# Side-chain swaps in a nanobody against a Nif11 domain-containing protein

Target, a bacterial Nif11 domain-containing protein: MDIKAKIEELVKKAQTDKNFAANFAANPIKAIKDAMGINLPDDQLNAIVAGVKTKLNLDKASGLLGSAAKKLF

Starting nanobody, numbered sequentially like the target: QVQLVESGGGLVQAGGSLRLSCAASGSISSFYVIGWYRQAPGKQRELVAAIIYSDYILYADSVKGRFTLSRDNAKNTVYLQMNSLKPEDTAVYYCNVQNYGEYWGQGTQVTVSS

The predicted pose of the binder on its target:
């Protein structure tokens, strides 16, 4: 599993899809499972959640995030 | 459970360089995120740079090309090389690592005078 590639994909989705961004803010594990259509071990899911939150925080600092994604921080 | 100690901060003139170090009391190779945040007085804490899942490195736009994040897993230490420093880089810099939990250092002050 290329966790880095999945993080990039989900970050882009959160930046362009406000429904996904809202769902991720409310329940990140469920949002990822729904978006990816697969069931991953908890370790991998938690790594993806942490990576997405971290990268979105950098994008918030740069001013690229929508309002729903900003609530993640 | 994990303690993080930052060092290397100080007072430096604009255009100067500093190297921050973050020593961890335990292994950092198991953390999904390893990085640096900063907070200036009266501002929100912001992410500066992070290593995600061992080898994907992110930088805030404001520091790209000037700051370099690296690590030494054998020494459980994370480094932030800061070049071409500007007064707006003045802040307390915090080391941060994340896995199932999130751990922070106490911070090291960086002051850049013009």
């Amino acid at each position: 599993m290329d966790i880095k590639a999945k993080i990039e994909e989900l970050v882009k989705k959160a930046q362009t899809d406000k429904n996904f961004a809202a769902n991720f803010a409310a329940n990140p594990i469920k949002a990822i499972k729904d978006a990816m259509g697969i069931n991953l071990p908890d370790d991998q899911l938690n790594a993806i959640v942490a990576g997405v939150k971290t990268k979105l925080n950098l994008d918030k600092a740069s001013g690229l995030l929508g309002s729903a994604a900003k609530k993640l921080f | 459970q994990v303690q993080l100690v930052e060092s290397g901060g100080g007072l430096v003139q604009a255009g100067g360089s500093l190297r921050l170090s973050c020593a961890a009391s335990g292994s950092i190779s198991s953390f999904y995120v390893i990085g640096w945040y900063r907070q200036a007085p009266g501002k929100q804490r912001e992410l500066v740079a992070a290593i995600i899942y061992s080898d994907y490195i992110l930088y805030a736009d404001s520091v790209k090309g000037r700051f370099t994040l690296s690590r030494d897993n054998a020494k459980n230490t994370v480094y932030l090389q800061m070049n071409s420093l500007k007064p707006e880089d003045t802040a307390v810099y915090y080391c941060n690592v994340q896995n199932y939990g999130e751990y922070w250092g106490q911070g090291t002050q960086v002051t850049v005078s013009s």

Every structure and binding effect described here came from computation, and none was measured in an experiment.

## 1. Position 56

Swapping Y to T at binder position 56 was predicted to be damaging. In the parent sequence, this CDR2 tyrosine lay against target K4 and E8 and hydrogen-bonded to E8. The mutant could not be placed on the target with confidence. Threonine has a hydroxyl too, but probably lacked the reach and broad face of the ring.

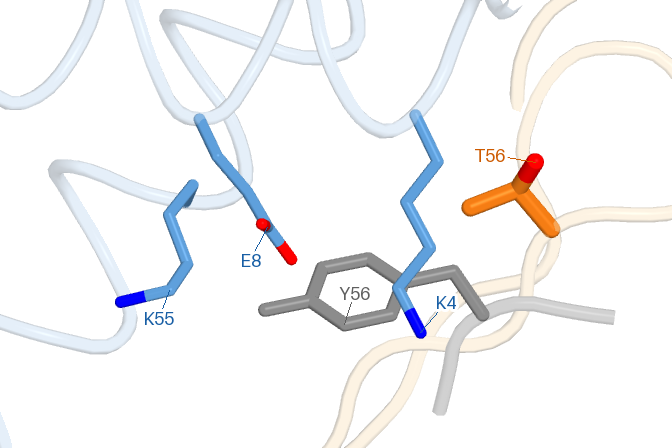
Y to T at position 56 near target K4, E8 and K55, with the old side chain gray, the new one orange and target residues blue. These views use one predicted model apiece and draw its polar contacts as dashes; the text goes by what most predictions agree on, which may be fewer bonds.

## 2. Positions 32, 52 and 58

Predicted affinity fell with Y to K at position 32, I to Q at 52 and L to Y at 58. Binder Y32, in CDR1, had covered target N46 and A47. In CDR2, I52 had rested on target G51 and T54, and L58 on target K55 and L58. No reliable binding mode emerged, and the loss could not be assigned to one swap.

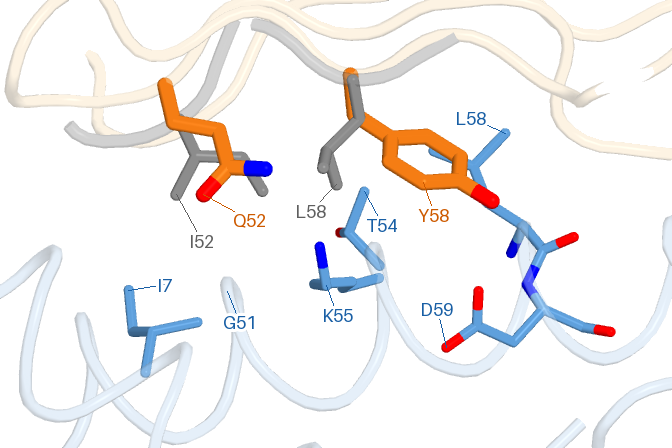
I to Q at 52 and L to Y at 58, overlaid on the parent's pose near target G51, T54, K55 and L58.

## 3. Position 98

Q to K at position 98 was predicted to be highly advantageous, and this mutant became the parent sequence. The CDR3 glutamine had only grazed target A50, and the lysine made no lasting contact, so direct interactions did not explain the gain. The new model did show broader contacts elsewhere, with binder Y53, for example, reaching target Q44 and A47 as well as I3.

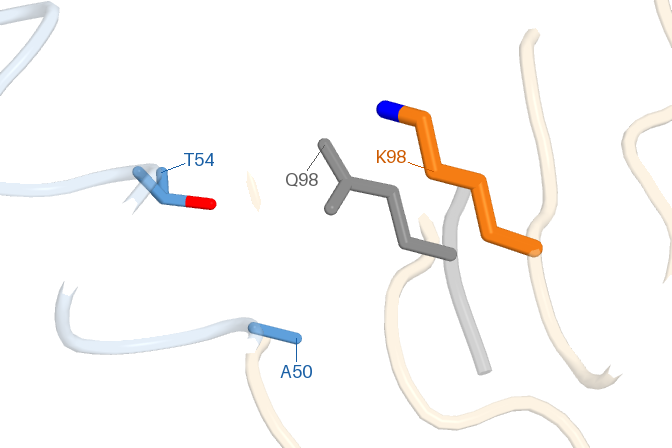
Q to K at position 98, with target A50 and T54.

## 4. Positions 32, 55 and 58

Combining Y to D at position 32, D to V at 55 and L to M at 58 was predicted to be very harmful. The model no longer settled on a pose. Binder Y32 had lain against target D43, N46 and A47, so an aspartate there may have been repelled by D43. Methionine also replaced the leucine that fitted against target T54, K55 and L58, while binder D55 had no regular partner to lose.

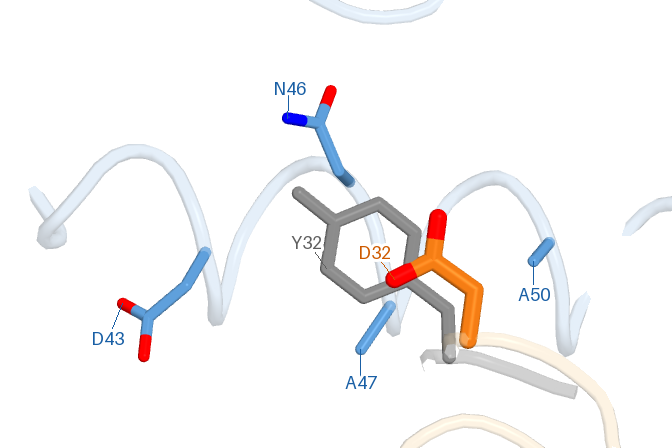
Y to D at position 32, overlaid on the parent's pose beside target D43, N46, A47 and A50.

## 5. Positions 53 and 55

With Y to V at position 53 and D to W at 55, predicted affinity fell. The smaller valine kept target I3 but lost Q44 and A47. The tryptophan picked up target K4, while binder L58 lost touch with target T54. The added contact apparently did not make up for the missing ones.

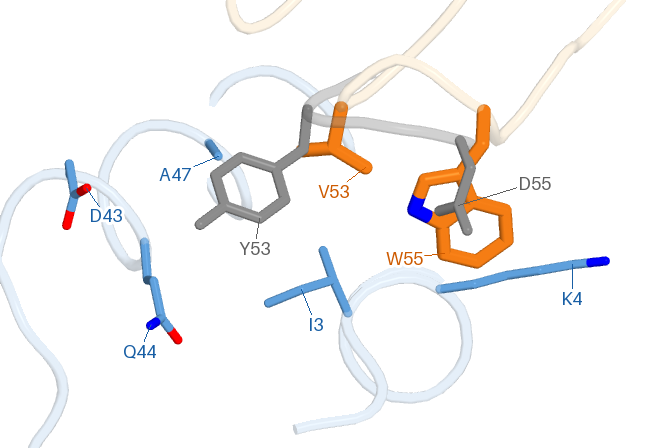
Y to V at 53 and D to W at 55, with target I3, K4, Q44 and A47.

## 6. Position 54

S to E at position 54 was predicted to be tolerated, leaving binding about the same. Neither side chain engaged the target consistently, which probably explained why the extra charge mattered so little. The parent sequence was retained.

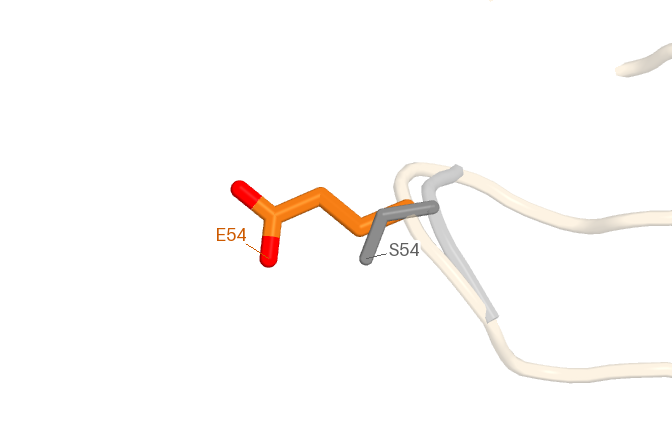
S to E at position 54, with no target residue close enough to be drawn.

## 7. Positions 50 and 59

A to Q at position 50 together with Y to L at 59 was predicted to be severely damaging. Binder A50 had only brushed target T54, and binder Y59 had been just as marginal against target L58, yet the mutant had no dependable pose. Such light contacts did not account for this. Crowding by the glutamine or weaker support for CDR2 were possible causes.

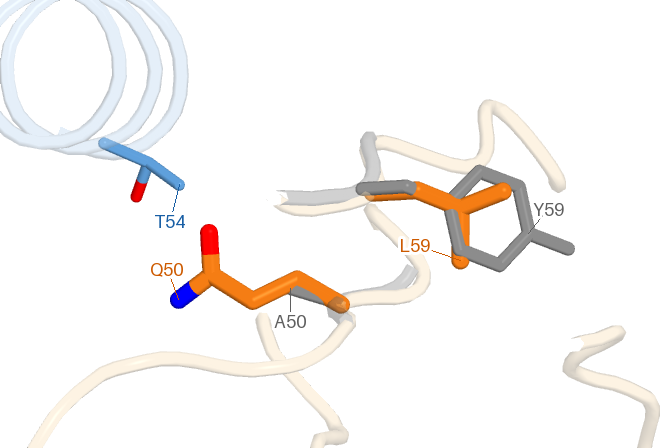
A to Q at 50 and Y to L at 59, overlaid on the parent's pose near target T54.

## 8. Positions 52, 55 and 59

Predicted affinity fell sharply after I to E at position 52, D to Q at 55 and Y to F at 59. The binding mode became uncertain. Of the replaced residues, only I52 had been firmly engaged, against target G51 and T54. A glycine leaves a helix surface open to close nonpolar contact, and burying a carboxylate there would probably be costly, although that swap was not tested alone.

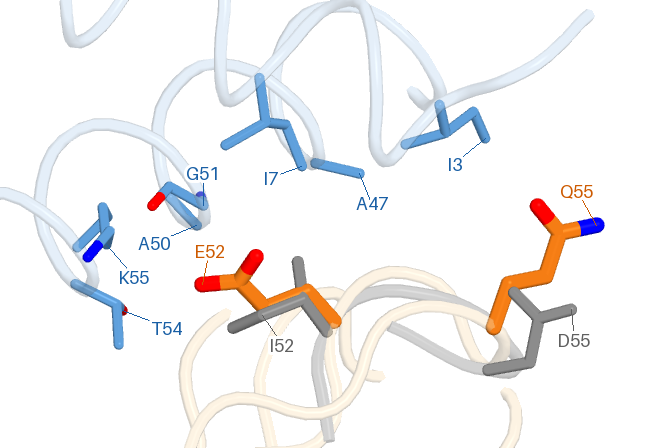
I to E at 52 and D to Q at 55, with target residues including I3, G51 and T54.

## 9. Positions 52, 55 and 58

The mutant with I to R at position 52, D to N at 55 and L to E at 58 showed a large drop in predicted affinity. Charged groups replaced the aliphatic side chains covering the target helix from G51 to L58, and no convincing complex was found. Any attraction between the glutamate and target K55 seemingly failed to compensate.

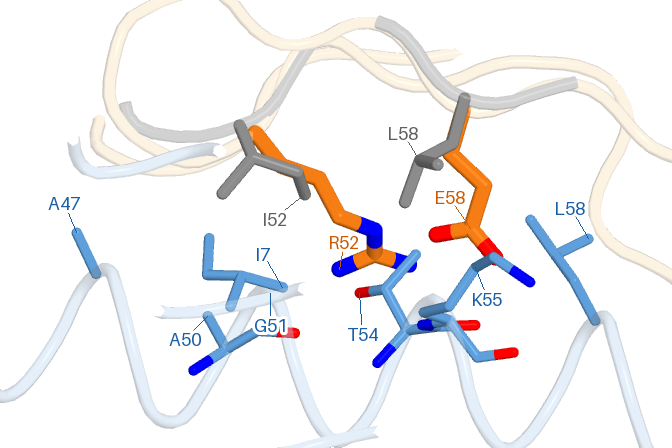
I to R at 52 and L to E at 58, overlaid on the parent's pose near target G51, T54, K55 and L58.

## 10. Position 53

Y to F at position 53 was predicted to be very harmful. The ring still met target I3 and A47, but the contact with Q44 disappeared. This suggested a role for the hydroxyl next to that polar residue, though no hydrogen bond had been identified. The valine in mutant 5, paired with another swap, also lost Q44 at a smaller cost, so contacts alone did not explain the size of this drop.

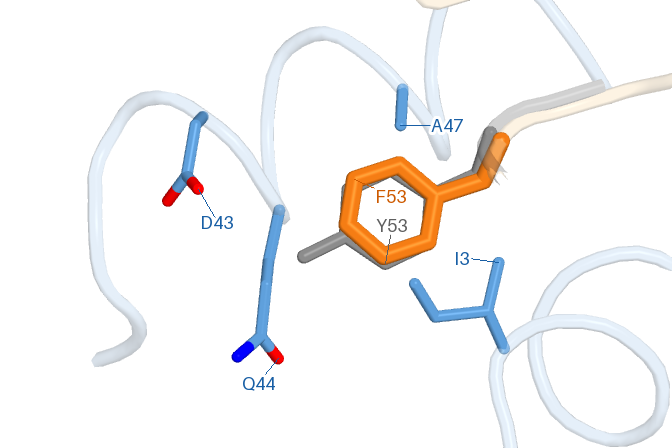
Y to F at position 53, with target I3, D43, Q44 and A47.

## 11. Positions 32, 33 and 55

Y to H at position 32, V to Q at 33 and D to E at 55 were together predicted to be strongly damaging. The nanobody's placement became unreliable. Histidine may have been too small and polar to replace tyrosine over target D43, N46 and A47. Binder V33 had only skimmed target A50, and the individual effects remained unresolved.

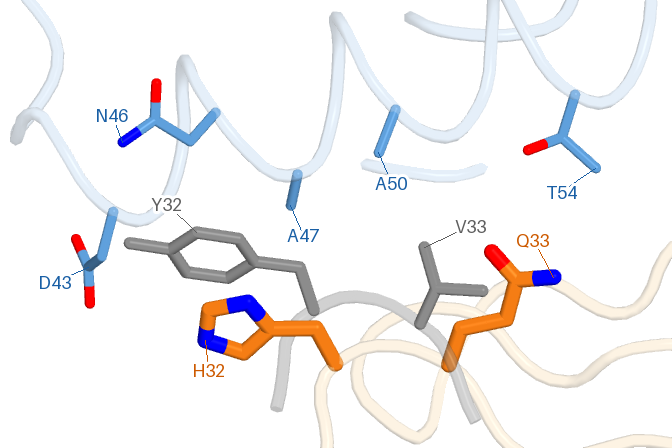
Y to H at 32 and V to Q at 33, with target D43, N46, A47, A50 and T54.

## 12. Positions 53 and 56

Y to W at position 53 plus Y to L at 56 made predicted affinity fall steeply. No trustworthy pose remained. Tryptophan may have been too bulky for the site among target I3, Q44 and A47. Leucine could not reproduce the hydrogen bond to target E8 made by Y56, which in this parent had also touched target K4 and I7.

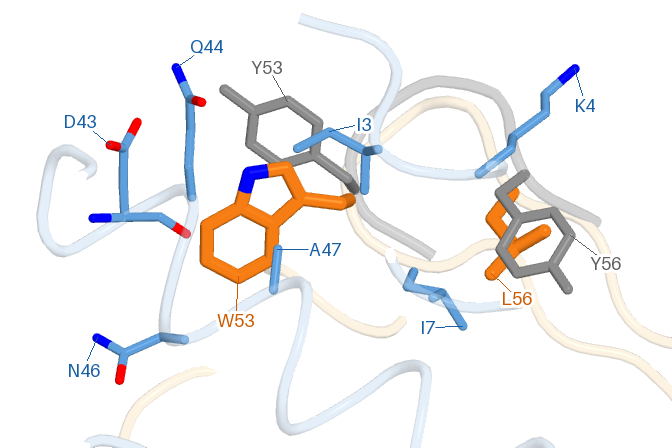
Y to W at 53 and Y to L at 56, overlaid on the parent's pose near target I3, K4, I7, Q44 and A47.

## 13. Positions 55 and 56

Swapping D to E at position 55 and Y to M at 56 was predicted to be highly damaging. The complex could not be modelled confidently. Methionine is long and nonpolar, but offers neither a flat ring for target K4 and I7 nor a hydroxyl for E8. That made it the likelier cause, given that D55 had held no stable contact.

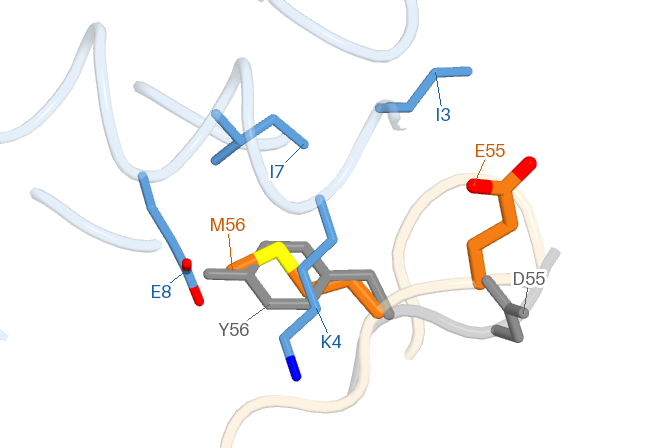
D to E at 55 and Y to M at 56, with target I3, K4, I7 and E8.

## 14. Positions 34 and 55

I to T at position 34 with D to E at 55 was predicted to be harmful. The longer glutamate reached target I3, a nonpolar partner poorly suited to its charge. Neither residue at binder position 34 engaged the target. That position usually points into a nanobody's core, so threonine may have loosened the support under CDR1.

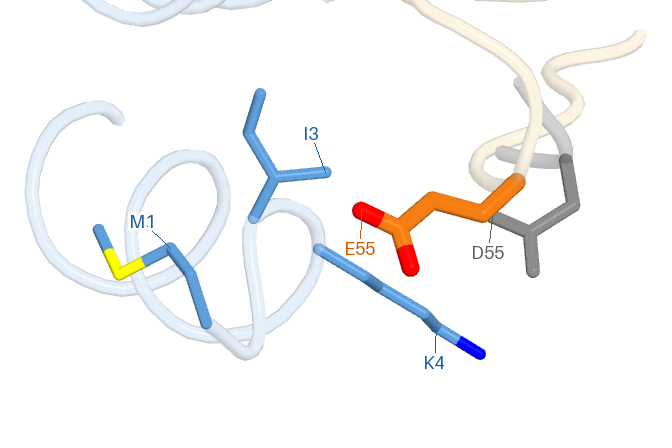
D to E at position 55, with target M1, I3 and K4.

## 15. Positions 32, 56 and 58

Predicted affinity fell heavily with Y to S at position 32, Y to W at 56 and L to F at 58. The mutant had no well-defined pose. Serine removed the ring over target N46 and A47, while larger rings replaced the side chains fitted against target E8 and K55. Hydrophobic bulk alone seemed a poor substitute for shape.

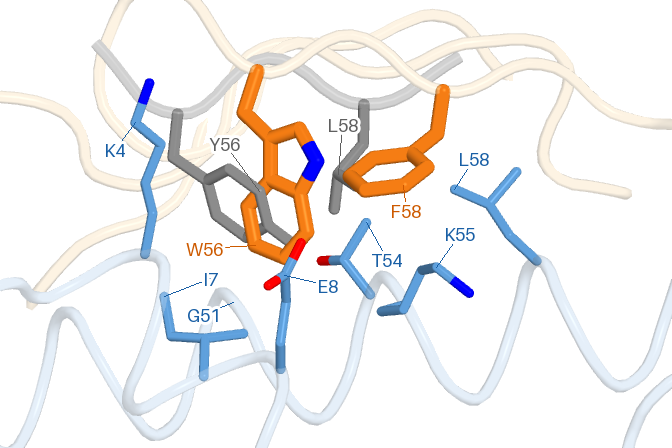
Y to W at 56 and L to F at 58, with target K4, I7, E8, T54, K55 and L58.

## 16. Positions 32, 52 and 59

Y to N at position 32, I to R at 52 and Y to L at 59 were predicted to be very damaging as a set. The docking was again uncertain. Asparagine offered less surface to target N46 and A47, and arginine put a long, charged group where isoleucine had met target G51 and T54. Either could have contributed, as could the loss of the ring at 59.

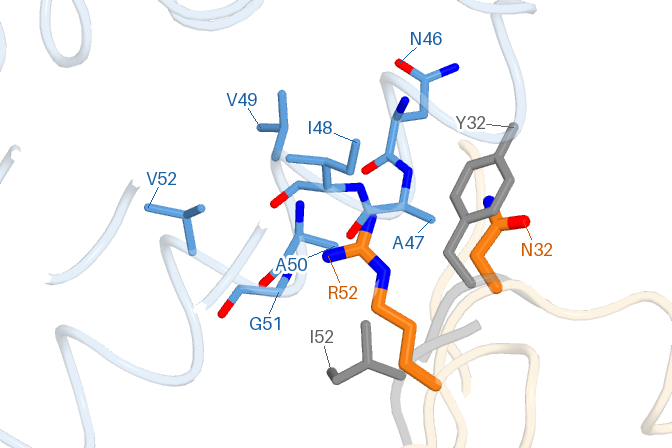
Y to N at 32 and I to R at 52, overlaid on the parent's pose near target N46, A47, A50 and G51.

## 17. Positions 50 and 54

A to V at position 50 with S to E at 54 was predicted to be helpful, and both swaps entered the parent sequence. Like the alanine, the valine only brushed target T54, and the glutamate found no steady partner. However, binder I52 gained contact with target A47. Since S to E alone had been neutral in mutant 6, valine was the likelier contributor, perhaps by adjusting how CDR2 sat.

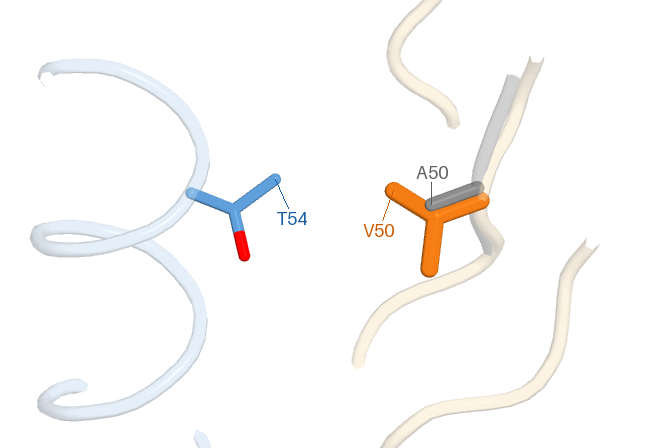
A to V at position 50, with target T54.

## 18. Positions 33, 59 and 101

Predicted affinity rose with V to Y at position 33, Y to F at 59 and G to R at 101, and all were carried forward. The CDR1 tyrosine settled against target A50, which valine had only skimmed. F59 stayed at the margin of target L58, and R101 in CDR3, like the glycine, made no persistent contact. Better coverage of the target alanine was a plausible explanation, but no swap was isolated.

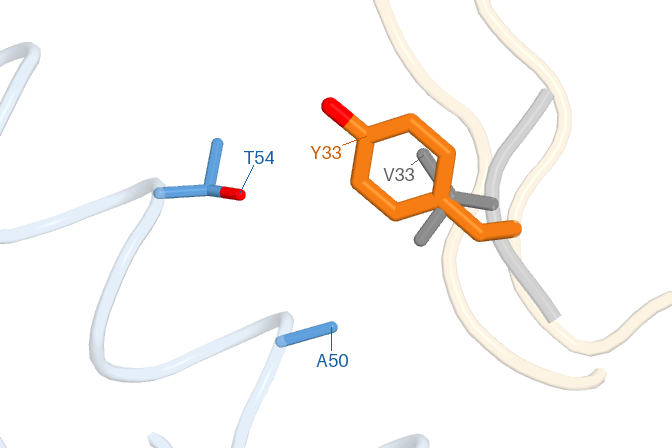
V to Y at position 33, with target A50 and T54.

## 19. Position 32

Y to Q at position 32 was predicted to be severely harmful. In this parent the tyrosine had spanned target N46, A47 and A50. Glutamine kept A47 and reached D43 but lost N46 and A50, while binder Y33 gained target T54. A flexible amide apparently could not replace a broad ring along this helix.

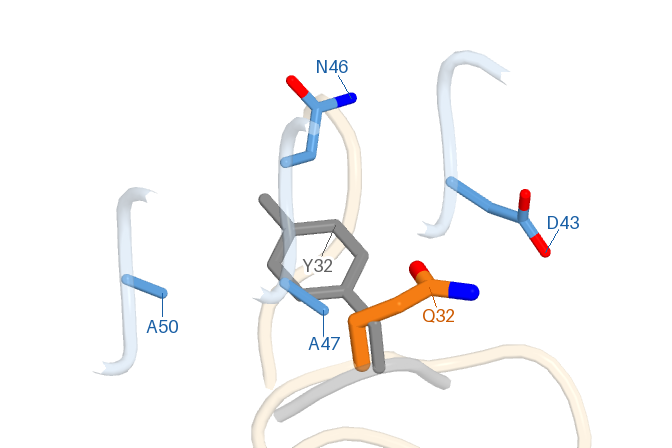
Y to Q at position 32, with target D43, N46, A47 and A50.

## The resulting design and the target's preferences

Mutant 18 was the best design overall, with a confidently modelled interface and much higher predicted affinity than the start. It carried V to Y at 33, A to V at 50, S to E at 54, Y to F at 59, Q to K at 98 and G to R at 101.

Final sequence: QVQLVESGGGLVQAGGSLRLSCAASGSISSFYYIGWYRQAPGKQRELVAVIIYEDYILFADSVKGRFTLSRDNAKNTVYLQMNSLKPEDTAVYYCNVKNYREYWGQGTQVTVSS

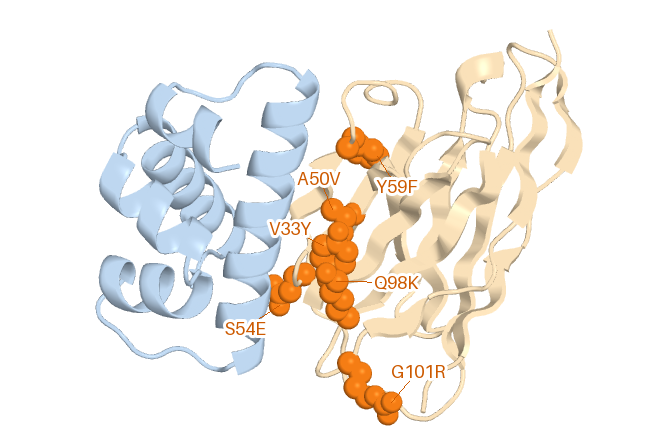
The final complex, with the target pale blue, the binder pale orange and side chains that differ from the start as orange spheres.

The predictions favored tyrosines at binder positions 32, 53 and 56, each supported by a single-swap mutant. Y32 covered target N46, A47 and A50, Y53 bridged target I3, Q44 and A47, and Y56 lay along target K4 and I7 while hydrogen-bonding to E8.

With less direct evidence, they favored aliphatic residues along the target's helical face: I52 against A47 and G51, and binder L58 against target T54, K55 and L58. Framework L47 also touched target L58, and framework D61 hydrogen-bonded to target S62, but neither was varied.

The favored additions lay around this core: lysine at 98, for reasons the contacts left open, and, as parts of combinations, valine at 50 and tyrosine at 33. Position 54 accepted a charge. The predictions argued against replacing the three key tyrosines, even with phenylalanine at 53, and against combinations that put polar or charged groups at 52 or altered the leucine at 58.